Reading a nanobody interface on a YtkA-like domain

A proline set within a strand, where its ring offers a small, rigid, nonpolar surface, is the most distinctive residue of this site. It belongs to the target, a YtkA-like domain-containing protein from Rhodospirillales. Every structure here was computed, and every effect on binding is a judgement from a predicted interface, with nothing measured.

Target sequence: MRLKLMAVMSMVVGLGAASSTALADPRDYRFEAVDSQVAVSSTATVAVRLIHLPDGKPVAGAILFQPRMEMPMGNMAPMPTKVAPNTPDGKGIYPFTADIGMAGPWTLTVSAKVQGEATTISGSVPFVAAAAAHSSADHKH

Starting nanobody: QVQLQESGGGLVQAGGSLRLSCAASGSISSNSHTTWYRQAPGKQREWVATMMSDGRKIYASSVEGRFTLSRDNAKNTVYLQMNSLKPEDTAVYYCNLFDDSKHYWGQGTQVTVSS

Residues are numbered sequentially along each chain, without an antibody numbering scheme. That proline, target P105, lay against binder T35, Y37 and W47. Binder H33 and F98 met target P126, while T50, M52 and I58 in CDR2 gathered around target V128. A script chose the substitutions, applying each set to the current lead, which at first was this starting design.

Trial 1 made I58→L/F98→W/S101→Y and ranked far lower. The prediction could no longer place the binder with confidence. In the lead, binder F98 had rested on target S124, V125 and P126, and S101 had hydrogen-bonded to the backbone of target S124. Larger rings at both CDR3 positions may have crowded this strand, though the CDR2 change could also have contributed.

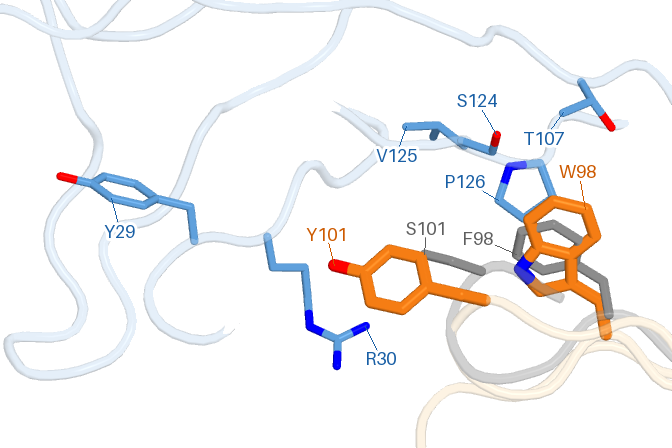
F98→W and S101→Y near target S124, V125 and P126, with old side chains gray, new ones orange and target residues blue. Only one of the repeated predictions is pictured each time, with dashes for its possible hydrogen bonds; some don't hold up in repeat predictions, and the text doesn't count them.

Trial 2, M52→Q/I58→R/F98→W, came out far behind in the prediction, with no reliable pose. Binder M52 and I58 had both lain against target Q37 and V128. Polar replacements would cover a valine less well, but the tryptophan shared with trial 1 was another suspect.

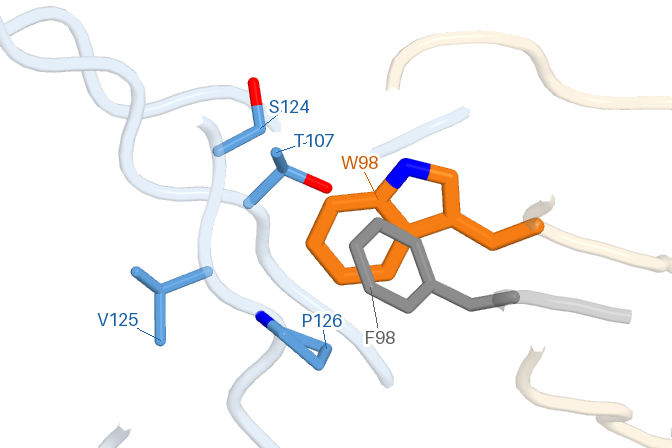
F98→W beside target T107, S124, V125 and P126.

With M52→Y/F98→N in trial 3, computed binding went down sharply and the pose was uncertain. Tyrosine is stiffer than the methionine that had fitted along target S36, Q37 and V128, and asparagine lacks the broad face that phenylalanine had offered target P126. Either loss could have mattered.

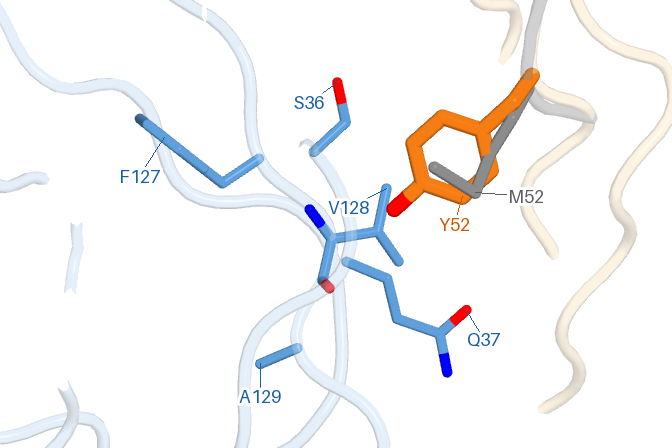
M52→Y, laid onto the earlier design's pose, near target S36, Q37 and V128.

Trial 4 introduced H33→W/S101→E/K102→R and ranked higher, becoming the current lead. Binder H33 in CDR1 had touched only target P126, whereas W33 spread across target S36, P126, F127 and V128. Binder E101 kept the hydrogen bond to the backbone of target S124 and also lay against G123 and S124. Binder position 102 had no steady contact before or after. Meanwhile, binder Q39 and R45 let go of target N75, and T50 loosened from target V128. The broad indole over a largely nonpolar patch is a plausible source of the gain, although it was not tested alone.

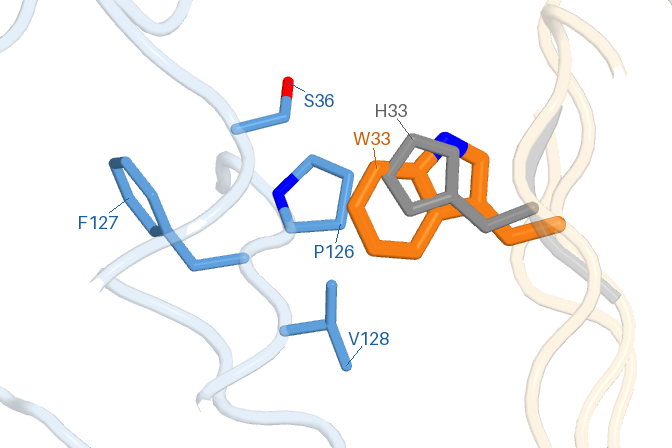
H33→W with target S36, P126, F127 and V128.

In trial 5, W33→F/R56→K/F98→A came out far behind, and no dependable placement emerged. Binder R56, originally in a salt bridge with target D35, only grazed the target in this lead. The likelier cost was shrinking both aromatic side chains that covered target P126.

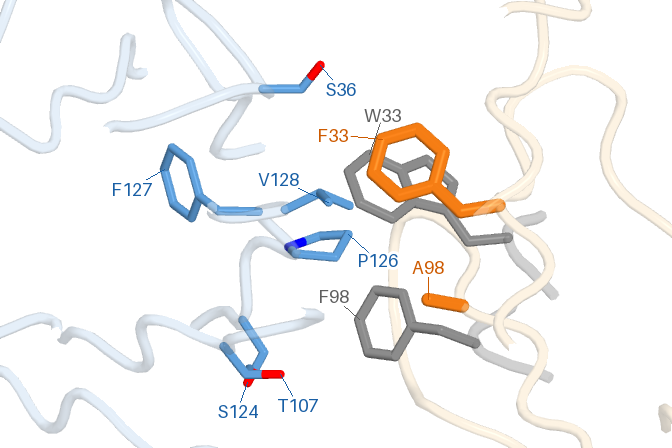
W33→F and F98→A around target S124, P126, F127 and V128.

Trial 6 made R56→K/I58→V, and computed binding went up, so this became the current lead. Binder K56 only brushed target Q37, D138 and H141, while V58 sat on target V128 as isoleucine had. Binder F98 gained contact with target T107. Slightly smaller CDR2 side chains may have let the binder settle differently, but the contacts offer no clear explanation. The result also suggests that K56 was not the main problem in trial 5.

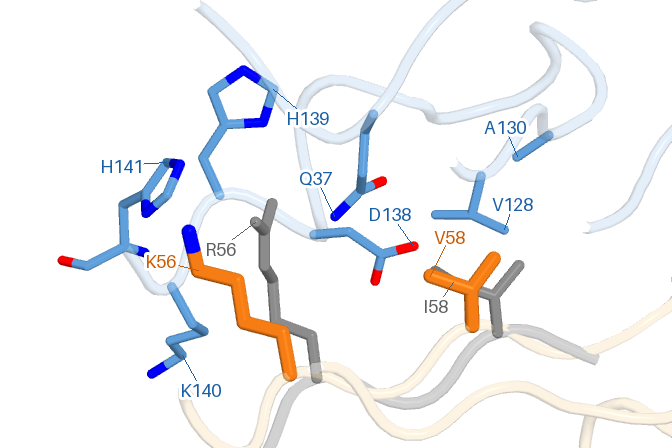
R56→K and I58→V near target Q37, V128, D138 and H141.

Trial 7, K56→R/H103→E, ranked far lower. Binder R56 recovered the salt bridge with target D35. However, binder H103 in CDR3 had leaned on target P72 and hydrogen-bonded to target T107, and E103 kept only a faint touch on P72. Binder Y37 also lost its hydrogen bond to the backbone of target P72, and binder R45 left target M73. The histidine probably helped seat this loop, and an exposed salt bridge, competing with water, may have been poor compensation.

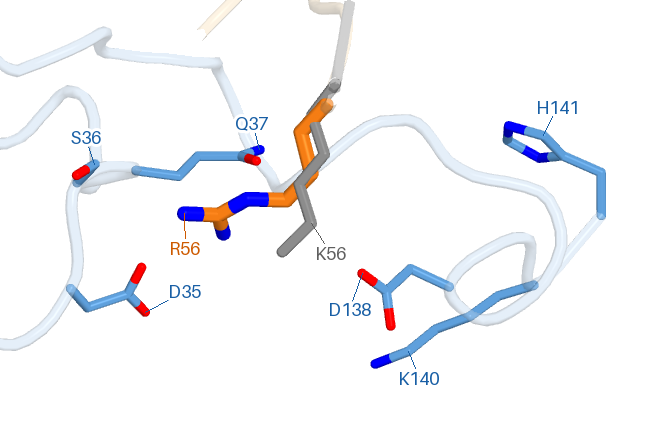
K56→R near target D35, S36 and Q37.

For N31→G/M52→F/D54→Y in trial 8, computed binding dropped steeply, leaving the pose unresolved. Binder N31 and D54 had no steady target contacts, while M52 had lain on target Q37 and V128. A rigid ring may fit there less well than flexible methionine, though glycine could also have loosened CDR1.

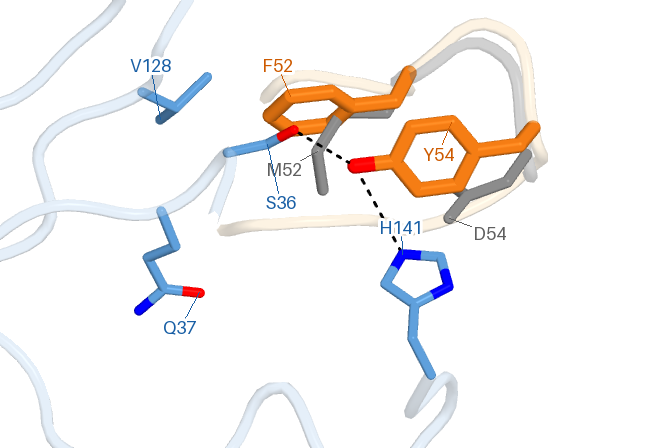
M52→F and D54→Y near target S36, Q37, V128 and H141.

Trial 9 combined M52→Y/F98→W/E101→V and came out far behind, without a trustworthy pose. It enlarged the side chains facing target V128 and P126 and replaced the glutamate that hydrogen-bonded to target S124. Both aromatic substitutions had appeared in earlier low-ranking designs, so the valine's own effect was unreadable.

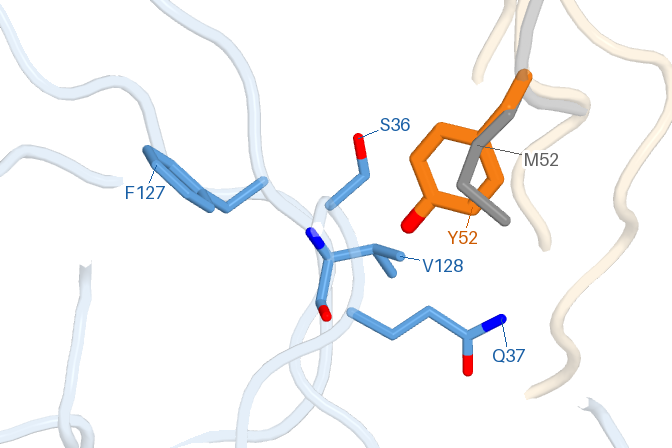
M52→Y, laid onto the earlier design's pose, beside target Q37, F127 and V128.

Trial 10 made K56→R/V58→I/H103→N and ranked lower. Binder R56 skimmed target D35 and S36, and I58 reached target Q37 as well as V128. Binder N103 lost the hydrogen bond to target T107 and scarcely met target P72, while binder R45 again left target M73. These substitutions amounted to the trial 4 design with asparagine at 103. The weakened contacts point toward the histidine, but undoing trial 6 could itself account for the decline.

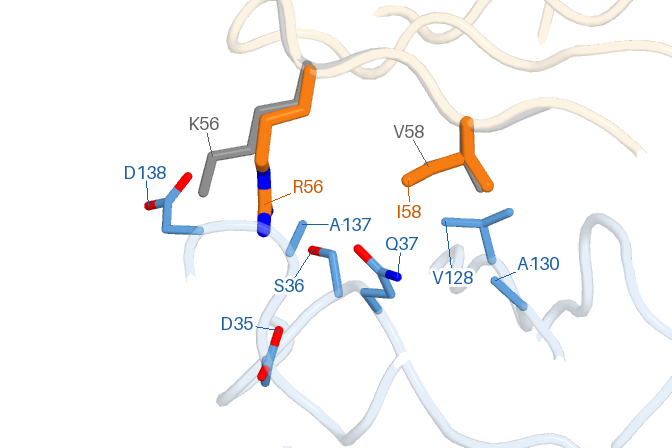
V58→I and K56→R near target D35, S36, Q37 and V128.

In trial 11, V58→G/E101→M/H103→F sent computed binding far down, and the binder had no convincing placement. Glycine removed the side chain resting on target V128. Phenylalanine kept a ring at binder position 103 but could not hydrogen-bond to target T107, and methionine made the residue facing target S124 nonpolar. Any of these may have been costly.

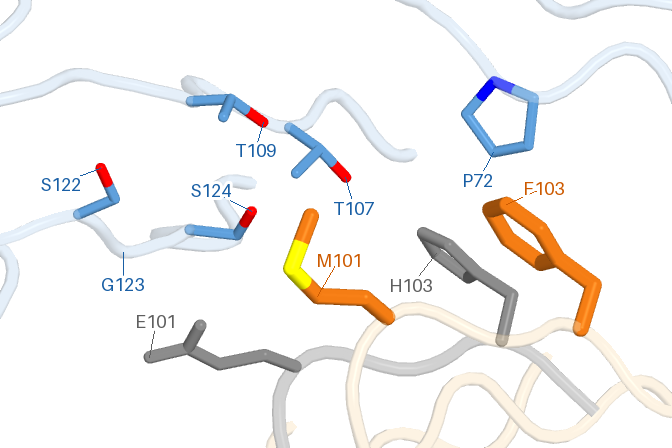
E101→M and H103→F near target P72, T107, G123 and S124.

Trial 12, W33→F/T50→L/V58→H, ranked far lower and gave no credible pose. Binder T50 had only lightly met target P105 and V128, but a loose contact need not mean room for leucine. The variant also reduced the ring over target P126 and put a polar one beside target V128, so the cause remained open.

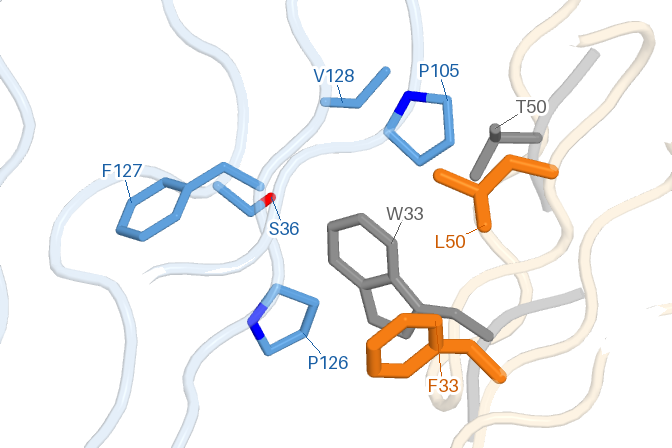
W33→F and T50→L near target P105, P126 and V128.

The T35→K/T50→V/V58→R variant of trial 13 came out far behind, its pose also in doubt. Binder T35 had sat on target P105, and V58 on target V128. Long, charged side chains are expensive to bury against nonpolar residues, which seems a likelier explanation than the nearly size-matched valine at 50.

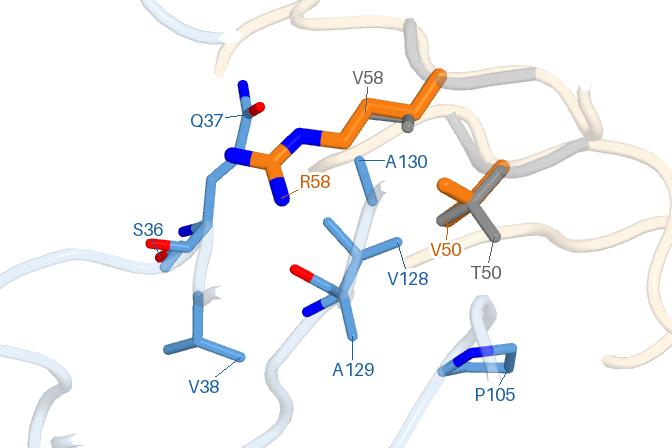
V58→R and T50→V, laid onto the earlier design's pose, near target Q37, P105 and V128.

Trial 14 made N31→R/D54→V and ranked about level with the current lead, which was kept. Binder R31 reached target R30, gaining contact but bringing like charges together, while V54 stayed clear of the target as aspartate had. Binder M52 picked up target S36, but binder Y37 and R45 lost their holds on target P72 and M73. Gains and losses may have cancelled.

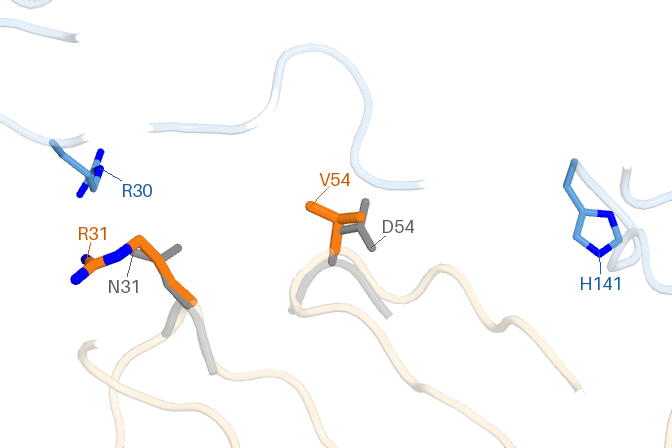
N31→R and D54→V with target R30 and H141.

Trial 15, T35→N/D54→S/K57→A, came out ahead in the prediction and became the current lead. Binder N35 lay on target P105 as threonine had, and binder positions 54 and 57 had no steady contact in either design. Binder T50 regained its packing against target V128, while binder R45 left target M73 and binder E101 lost its hydrogen bond to target S124. A subtle reseating of CDR2 is possible, but the contacts do not explain the gain well.

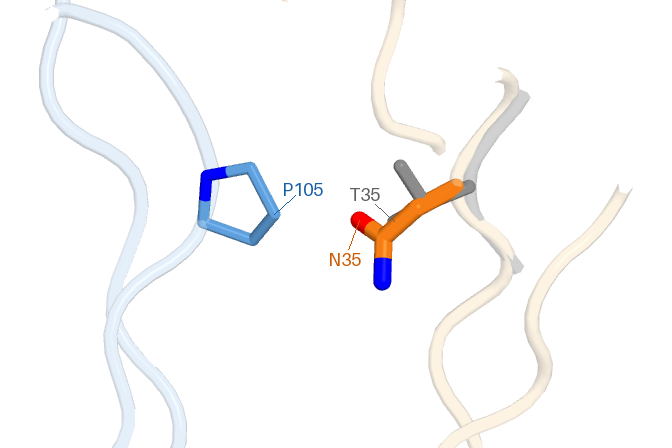
T35→N beside target P105.

With N31→F/N35→R/H103→K, trial 16 ranked far lower, and the complex could not be modelled with confidence. Binder N31 had been at the fringe, near target R30. Arginine at 35 echoed the earlier lysine by bringing bulk and charge to target P105, while K103 replaced the ring that had met target P72 and T107. Both changes plausibly disturbed close contacts.

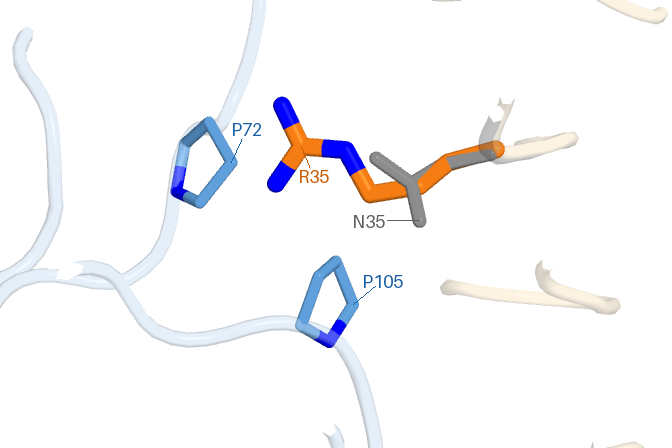
N35→R, laid onto the earlier design's pose, near target P72 and P105.

Trial 17 made T50→Y/V58→I/F98→W, and computed binding fell a long way, with no secure pose. Binder T50 and V58 had shared target V128, and F98 had spanned target T107, S124 and P126. Isoleucine at 58 had been accommodated before, so crowding by the larger rings is the more likely reason.

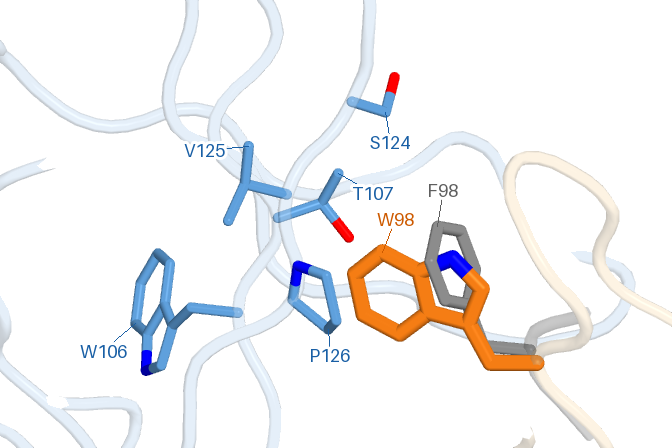
F98→W near target T107, S124, V125 and P126.

The best design overall came from trial 15. It carried H33→W/T35→N/D54→S/R56→K/K57→A/I58→V/S101→E/K102→R, ranked far higher than the start and had a confidently predicted interface.

Final nanobody: QVQLQESGGGLVQAGGSLRLSCAASGSISSNSWTNWYRQAPGKQREWVATMMSSGKAVYASSVEGRFTLSRDNAKNTVYLQMNSLKPEDTAVYYCNLFDDERHYWGQGTQVTVSS

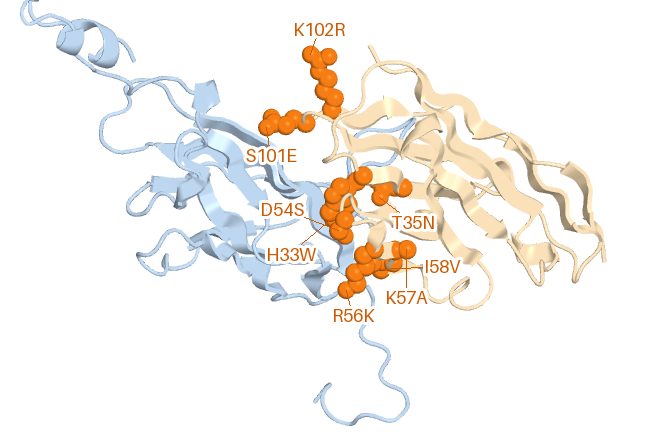
The whole final complex, with the target pale blue, the binder pale orange and side chains that differ from the start shown as orange spheres.

On this target, the predictions favor aromatic cover for the strand around P126, supplied by binder W33 and F98. Around target V128 they favor modestly sized or flexible side chains, namely binder T50, M52 and V58. Target P105 suits a compact, uncharged residue at binder position 35, flanked by framework Y37 and W47. Binder H103 combines a ring against target P72 with a hydrogen bond to target T107, while framework W105 covers target P72 to G74 and binder E101 lies along target G123 and S124. Binder positions 31, 54, 57 and 102 made little contact and look more permissive.

The predictions argue against long, charged side chains facing target P105 or V128, aromatic rings at binder positions 50 and 52, and shrinking W33. Every design that replaced binder F98 or H103 also ranked lower. Because substitutions always came in groups, these are inferred patterns, but together they favor keeping the central rings and surrounding them with side chains that fit without crowding.